Reading a minibinder's interface, edit by edit

The surface this binder covers is made largely of loops, with exposed aromatic rings and prolines beside a group of charged side chains. It belongs to 2-amino-4-hydroxy-6-hydroxymethyldihydropteridine diphosphokinase, a folate-pathway enzyme from Cyanobacteriota.

Target sequence: MNKIQCAIALGSNLGNSLNILEKTIQIFNQLSEVHLKSYSHWYKNIPFGPPQPNYLNGCAILETYLVPDKLLETLLKIERQWGRVHQERWGPRTLDLDLLLYGDLILKTDTLQIPHPRMIQRGFVLIPLAEISPDWVHPLSKKKIVQLLDEVDCSGVSLYQPN

Starting 76-residue minibinder: MKFKPKKMSEEQLAELYEKLENSTDSDLRKAAELAKKRGLSVEEASAFFAMFYNMYKIGRKSAEEIFEEFLEDLKQ

Folding the sequences together gives this model.
Amino acid sequence: MNKIQCAIALGSNLGNSLNILEKTIQIFNQLSEVHLKSYSHWYKNIPFGPPQPNYLNGCAILETYLVPDKLLETLLKIERQWGRVHQERWGPRTLDLDLLLYGDLILKTDTLQIPHPRMIQRGFVLIPLAEISPDWVHPLSKKKIVQLLDEVDCSGVSLYQPN
Amino acid sequence: MKFKPKKMSEEQLAELYEKLENSTDSDLRKAAELAKKRGLSVEEASAFFAMFYNMYKIGRKSAEEIFEEFLEDLKQ
Repeated sequence: MNKIQCAIALGSNLGNSLNILEKTIQIFNQLSEVHLKSYSHWYKNIPFGPPQPNYLNGCAILETYLVPDKLLETLLKIERQWGRVHQERWGPRTLDLDLLLYGDLILKTDTLQIPHPRMIQRGFVLIPLAEISPDWVHPLSKKKIVQLLDEVDCSGVSLYQPN
Repeated sequence: MKFKPKKMSEEQLAELYEKLENSTDSDLRKAAELAKKRGLSVEEASAFFAMFYNMYKIGRKSAEEIFEEFLEDLKQ
């Protein structure tokens, strides 16, 4: 059977972000369509520009038989469970989920691009991903996640330590 | 009701432009370029960069797409 390993980004800066993220991991563990392999620690990311709540960011590795479009649908459904809380347009985010990598697949459609088109420049994605999958080869850049991390500015991203 | 972030000072905005223009992230450089070329006021730039930050994180939209949506919102 062709189970595919995929990498998922998670983020939140509205509400009880830690609780939201931990509950999302529990949901991944309970779904029949995916199997949670690992997830990173949570990282605090300080906003640029006007003051806003800090983001908590992390990554998870899932295995699945779902094709990319169905996997994205599953992620969006989970987002909507939390996003039904009143959320201002353009404002802080209760929960963001997105697909970063799907095995070594390269895919570009009207609705989905894999690898995620913006992941290789983002320290708040690469730091948690390198924690759990440092040797995964990004299929377009041909670089390991740990190598990509060396090329980006990660200032403002630090391990989240709840008191 | 629309999202209304706190207004930056002129000095804070100048510092933000400097930071973004020198970023390793091409989306951050492009956002700064677009805002400066359009001549956004400090109030408009404060709204744009707050919006951009929230939309930029995990989302798939380019700096150009986010900027265009911001401009459409300004017309309202």

All structures and binding outcomes here are computational estimates, and none has been measured. Every edit is to the binder. Each candidate is built from the running best and compared with it, beginning with the starting design.

Q: What's the verdict on Y53I?

A: Unfavourable, with weaker predicted binding. The binder's Tyr53, in helix 3, lies against target Pro47, Phe48 and Tyr55. Isoleucine keeps the proline and phenylalanine but loses the tyrosine, and binder Tyr56 also loses target Phe48. A short, branched side chain probably cannot span this patch as the ring does.

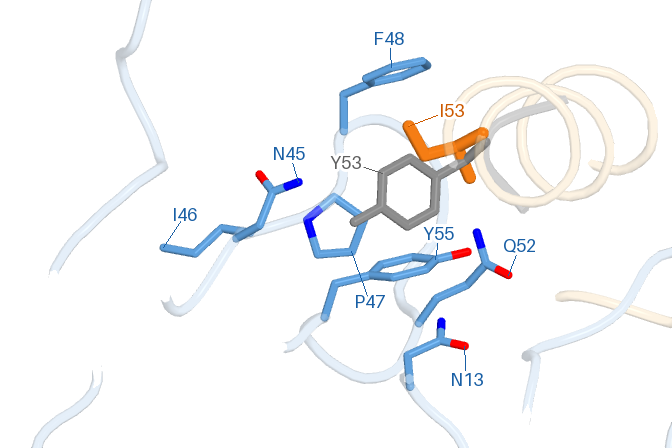
Y53I near target Pro47, Phe48 and Tyr55, with the old side chain gray, the new one orange and target residues blue. Dashes in these pictures mark polar contacts in a single prediction; only those that persist from model to model count as bonds in the text.

Q: Do L28M, M51Y and E69W together raise binding?

A: They don't; they lower it in the model. Binder position 28, in helix 2, still meets target Phe48. Positions 51 and 69, the latter in helix 4, still meet target Trp90, and the new tryptophan adds target Arg89. Extra bulk around Trp90 may shift the fit, though no edit is isolated.

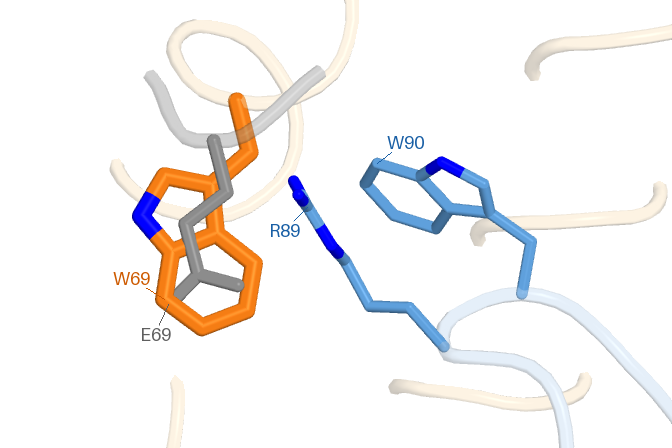
E69W beside target Arg89 and Trp90.

Q: What are N54D, Y56F and K57I likely to do to binding?

A: Likely diminish it. In helix 3, the binder's Asn54 hydrogen-bonds to target Asn13, Gln52 and the backbone of Trp90 and Gly91. Aspartate, lacking the amide's donor group, keeps only the Gly91 bond, a plausible cause. Binder Phe56 preserves the tyrosine's contacts, while Ile57 stays against target Tyr55 and Phe124 but loses a backbone bond to target Arg122.

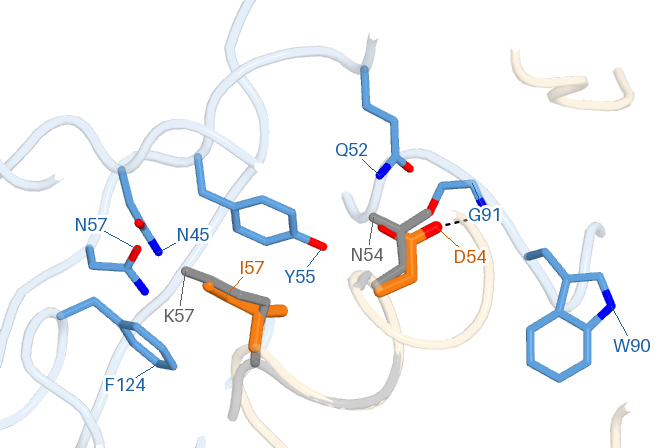
N54D and K57I among target Gln52, Tyr55, Gly91 and Phe124.

Q: Is binding preserved, improved or reduced following Y53F?

A: Reduced, by prediction. Without the hydroxyl, the binder's ring keeps target Phe48 but loses Pro47 and Tyr55, and binder Pro5 and Leu20 lose their contacts too. The hydroxyl may help seat the ring, so being aromatic appears insufficient here.

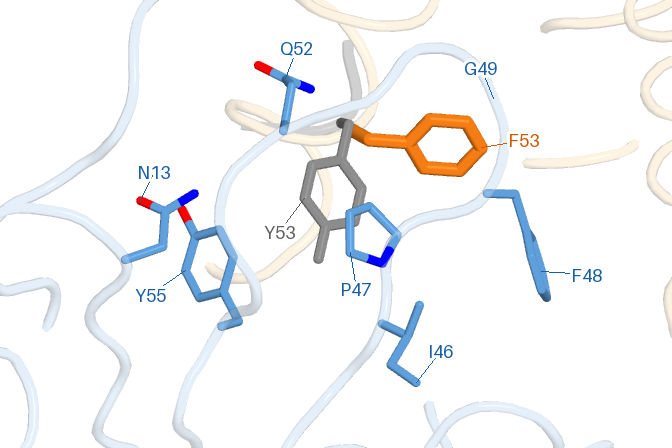
Y53F near target Pro47, Phe48 and Tyr55.

Q: Is M51A affinity-enhancing, affinity-reducing or affinity-neutral?

A: Affinity-enhancing, as computed. Alanine touches target Trp90 just as methionine does, and binder Phe70 now joins it against that ring. A small side chain may leave the tryptophan room to settle between helices 3 and 4. M51A is carried into the running best.

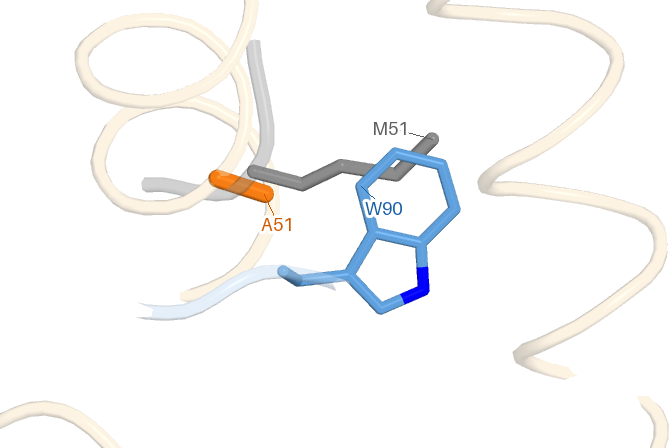
M51A beside target Trp90.

Q: Does K61Q give a better, worse or equivalent binder?

A: An equivalent one, in the model. The binder's loop residue Lys61 sits near the like-charged target Arg89. Glutamine removes that pairing and makes a backbone hydrogen bond to target Arg118, while binder Arg60 loses target Pro117. The repulsion seems to cost little, and the running best keeps lysine.

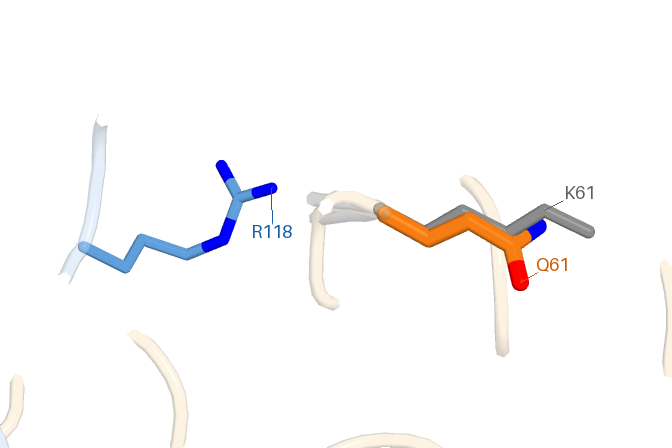
K61Q near target Arg118.

Q: What's the verdict on K6R, T24E and E69R?

A: Unfavourable; predicted binding weakens. The binder's loop positions hold their contacts, 6 with target Pro51 and 24 with the backbone of target Asp153. At 69, however, a salt bridge to target Arg89 becomes a meeting of positive charges. That reversal is the likeliest cause, though it is not tested alone.

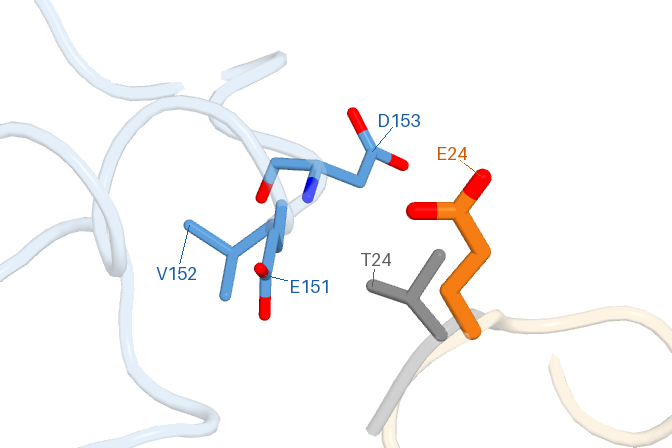
T24E near target Glu151, Val152 and Asp153.

Q: Do N54R, K57R and F70H raise binding?

A: They don't; they lower it sharply in the prediction. Binder Arg54 loses the bond to target Asn13 but reaches Pro92, and binder Arg57 adds hydrogen bonds to target Asn45 and Asn57. Binder His70 stays on target Trp90, while binder Met1 and Phe3 leave it. The long arginines may win their new contacts by disturbing the fit around that tryptophan.

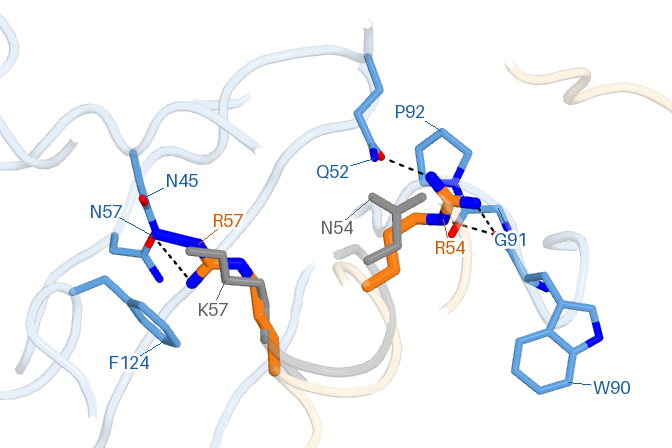
N54R and K57R near target Asn45, Gln52, Asn57 and Trp90.

Q: What are A50G, I58A and R60K likely to do to binding?

A: Likely enhance it. In helix 3, binder Gly50 gives up target Pro50 but keeps its backbone bond to Gln52, and binder Ala58 gives up target Asp96 but keeps Arg93. In the following loop, Arg60 forms a salt bridge with target Asp98, whereas lysine bridges both Asp98 and Glu79. Its compact charged tip may suit this acidic site, but the credit cannot be divided. All three edits join the running best.

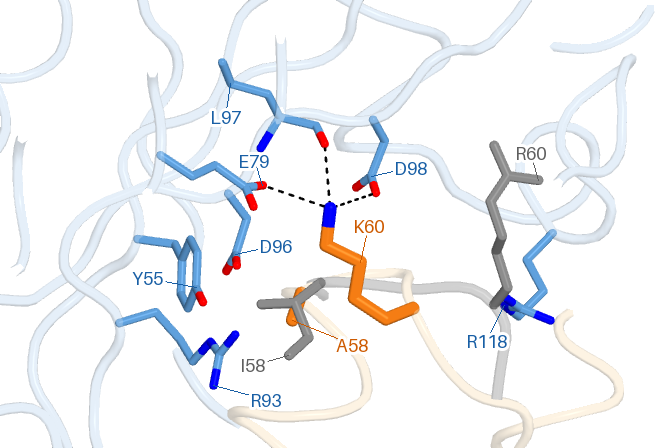
R60K and I58A near target Glu79, Arg93, Asp96 and Asp98.

Q: Is binding preserved, improved or reduced following F3A, A51I and K57P?

A: Greatly reduced, as modelled. The binder's Phe3, in its N-terminal loop, covers target Gln52, Trp90, Gly91 and Pro92, while alanine makes no lasting contact. Binder Ile51 still meets target Trp90. Binder Pro57 loses target Asn45 and, lacking a backbone NH, may distort helix 3. Both the missing ring and the proline could contribute.

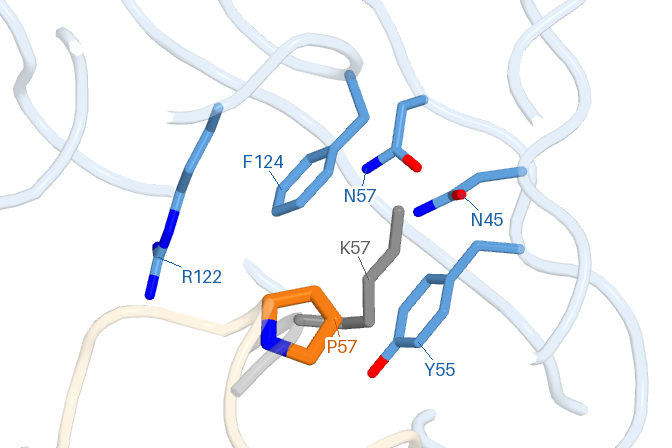
K57P near target Asn45, Tyr55 and Phe124.

Q: Is L16F affinity-enhancing, affinity-reducing or affinity-neutral?

A: Strongly affinity-reducing, by prediction. Both leucine and phenylalanine at this helix 1 position touch target Phe48 and Gly49, and elsewhere only binder Asn54's contact with target Pro92 disappears. The contacts don't explain so large a drop, though the ring may be too bulky.

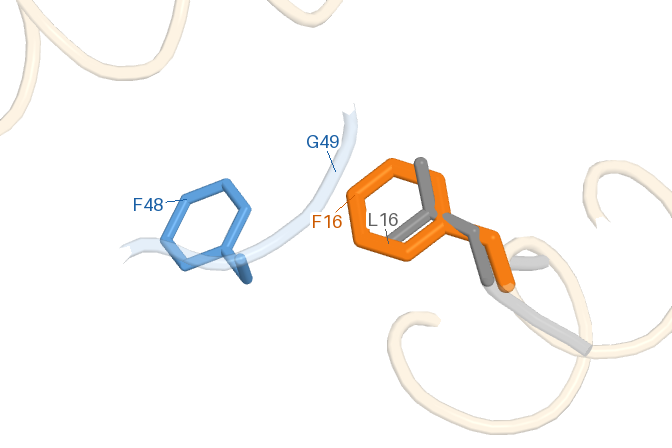
L16F beside target Phe48 and Gly49.

Q: Do Y56W, A58K and E69M give a better, worse or equivalent binder?

A: A far worse one, as computed. Binder Trp56 keeps target Phe48 and Phe124 but no longer rests against Arg122, which also loses its salt bridges to binder Asp25 and Asp27. Binder Lys58 brings positive charge close to target Arg93, and binder Met69 cannot form the salt bridge to target Arg89. The charge pairing suffers in several places, which may account for the result.

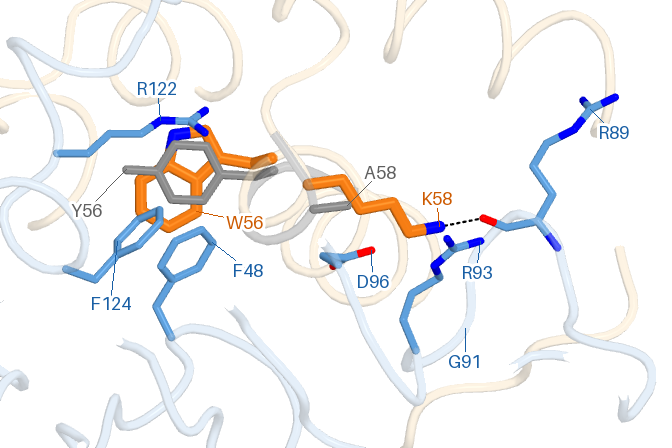
Y56W and A58K near target Phe48, Arg93, Arg122 and Phe124.

Q: What's the verdict on M1E, Y53H and A58N?

A: Very unfavourable, with much weaker predicted binding. The binder's Met1 touches target Trp90, and glutamate lets go. Binder His53 keeps the tyrosine's partners, while binder Asn58 moves from target Arg93 to Asp96. Lost nonpolar cover and a smaller, more polar ring may both matter, but the contacts single out neither.

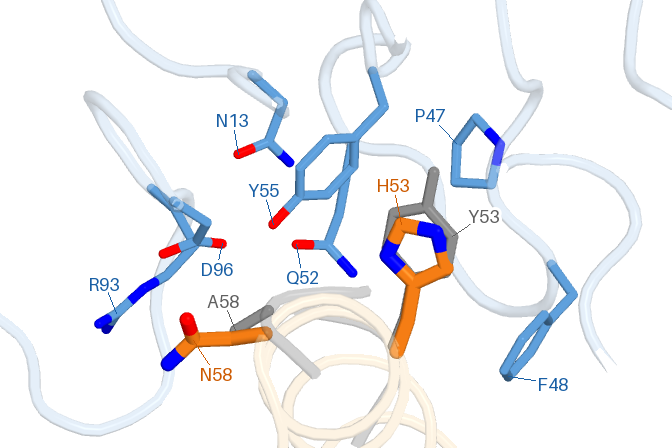
Y53H and A58N near target Phe48, Tyr55, Arg93 and Asp96.

Q: Do L16F, Y53A and K61R raise binding?

A: They don't; modelled binding falls steeply. Binder Phe16 still meets target Phe48 and Gly49, and binder Arg61 remains near the like-charged target Arg89. Binder Ala53 keeps only target Phe48, leaving Pro47 and Tyr55. Since L16F alone causes a large predicted drop, the alanine's share is unknown.

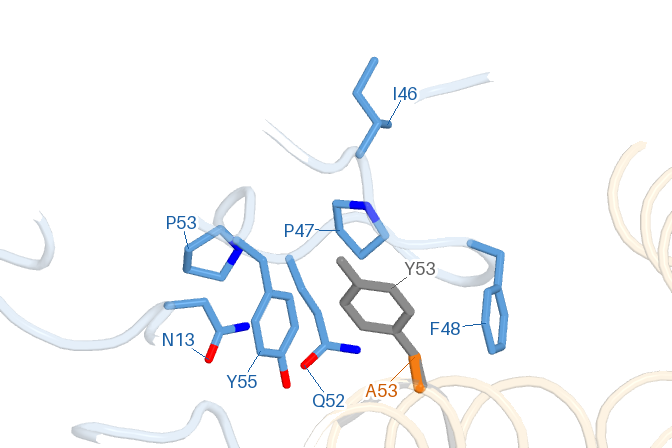
Y53A near target Pro47, Phe48 and Tyr55.

Q: What are K2R, K6V and A51F likely to do to binding?

A: Likely diminish it. Binder position 2 trades contact with target Glu88 for a backbone hydrogen bond to it, and position 6 only grazes target Pro50 and Pro51 either way. Binder Phe51 meets target Trp90, but binder Phe70 loses that ring. This undoes a contact gained with M51A and suggests crowding at 51.

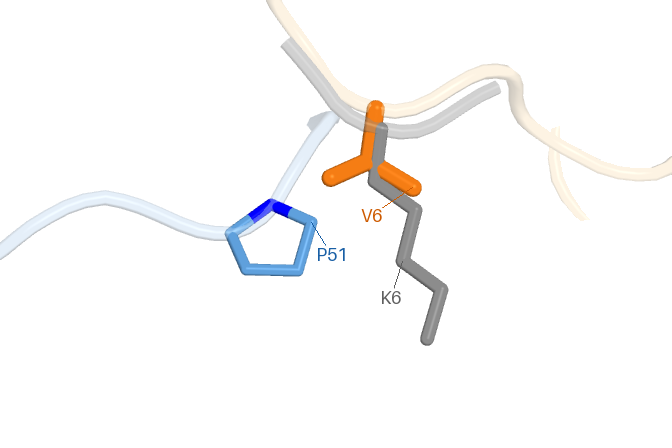
K6V beside target Pro51.

Q: Is binding preserved, improved or reduced following E33K, A47M and K57M?

A: Improved, in the prediction. Binder positions 33 and 47, in helices 2 and 3, have no lasting target contact before or after. Binder Met57 keeps lysine's partners, target Asn45, Tyr55 and Phe124, and binder Lys60 gains target Asp96. An uncharged, flexible chain may suit those rings better, although the other edits could act through the binder's fold. All three enter the running best.

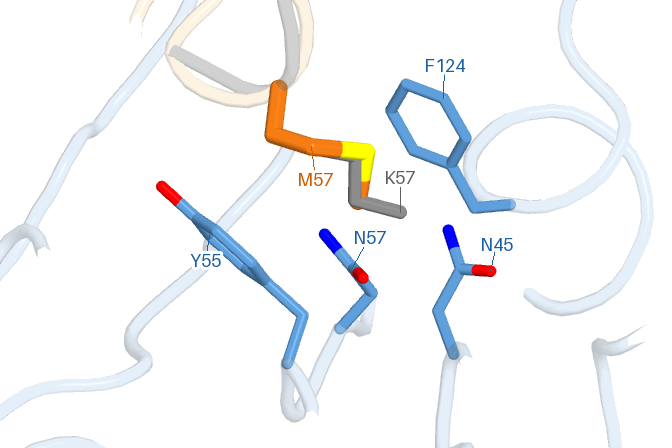
K57M among target Asn45, Tyr55, Asn57 and Phe124.

Q: Is S62T affinity-enhancing, affinity-reducing or affinity-neutral?

A: Affinity-neutral, as modelled. Serine and threonine at this binder loop position only brush target Arg118, so the extra methyl probably has little to engage. Neighbouring Lys60 and Lys61 shed some contacts without apparent cost. The running best stands.

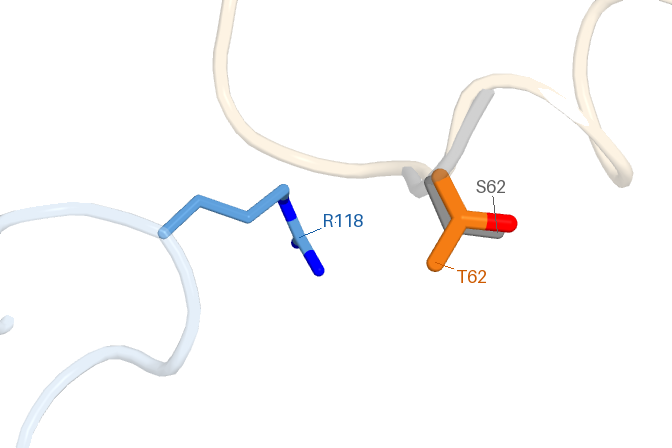
S62T near target Arg118.

Q: Do L20I, A58S and S62A give a better, worse or equivalent binder?

A: Equivalent, by prediction. In helix 1, binder Ile20 loses leucine's contact with target Phe48. Binder Ser58 touches target Arg93 and Asp96 as alanine now does, and position 62 stays marginal. These conservative edits seem tolerated together, and none is carried forward.

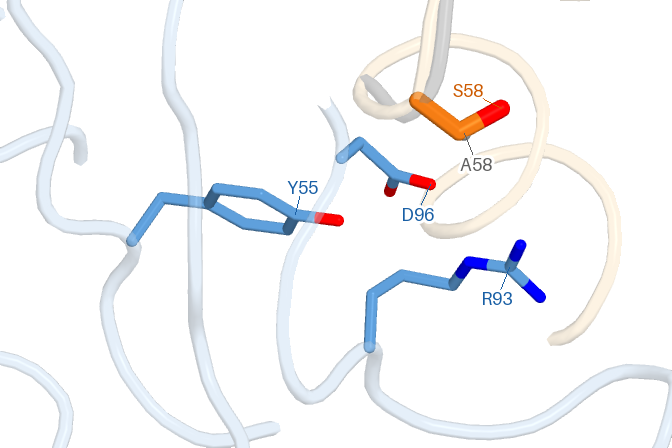
A58S near target Tyr55, Arg93 and Asp96.

The overall best design carries E33K, A47M, A50G, M51A, K57M, I58A and R60K. It is predicted to bind far better than the start, and its modelled interface is a confident one.

Final sequence: MKFKPKKMSEEQLAELYEKLENSTDSDLRKAAKLAKKRGLSVEEASMFFGAFYNMYMAGKKSAEEIFEEFLEDLKQ

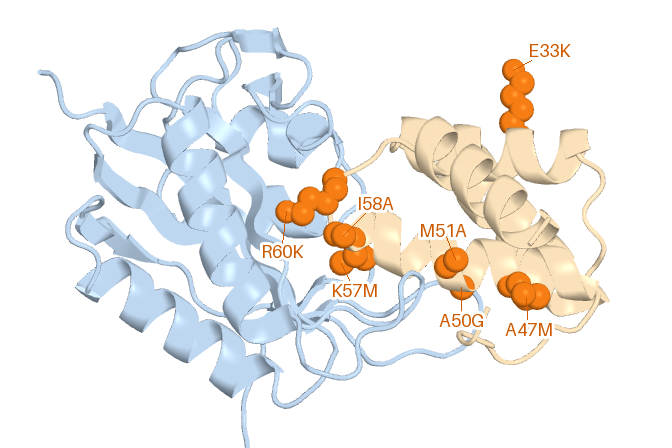
The whole final complex, with the target pale blue, the binder pale orange and side chains that differ from the start as orange spheres.

Q: What does this target want from a binder?

A: The predictions favor close nonpolar cover of target Phe48 and Trp90, with helix 3 carrying much of the interface. Around Phe48, the best-supported binder choices are leucine at 16 and tyrosine at 53, accompanied by Leu28, Phe52 and Tyr56. Around Trp90, they favor a small alanine at 51, with Met1, Phe3 and Phe70 nearby.

The remaining preferences come from combined edits and are less certain. On the binder, they are asparagine at 54 for its hydrogen bonds, methionine at 57 against target Tyr55 and Phe124, and small residues at 50 and 58. Lys60 pairs with target Glu79 and Asp98. Acidic binder residues face the target's arginines, with Asp25 and Asp27 at Arg122, and Glu69 and Asp73 at Arg89. Binder positions 61 and 62 appear more forgiving.

The predictions argue against phenylalanine at binder position 16 and against every tested replacement of Tyr53. More tentatively, they discourage bulk at 51, proline at 57 and positive charge at 58 or 69.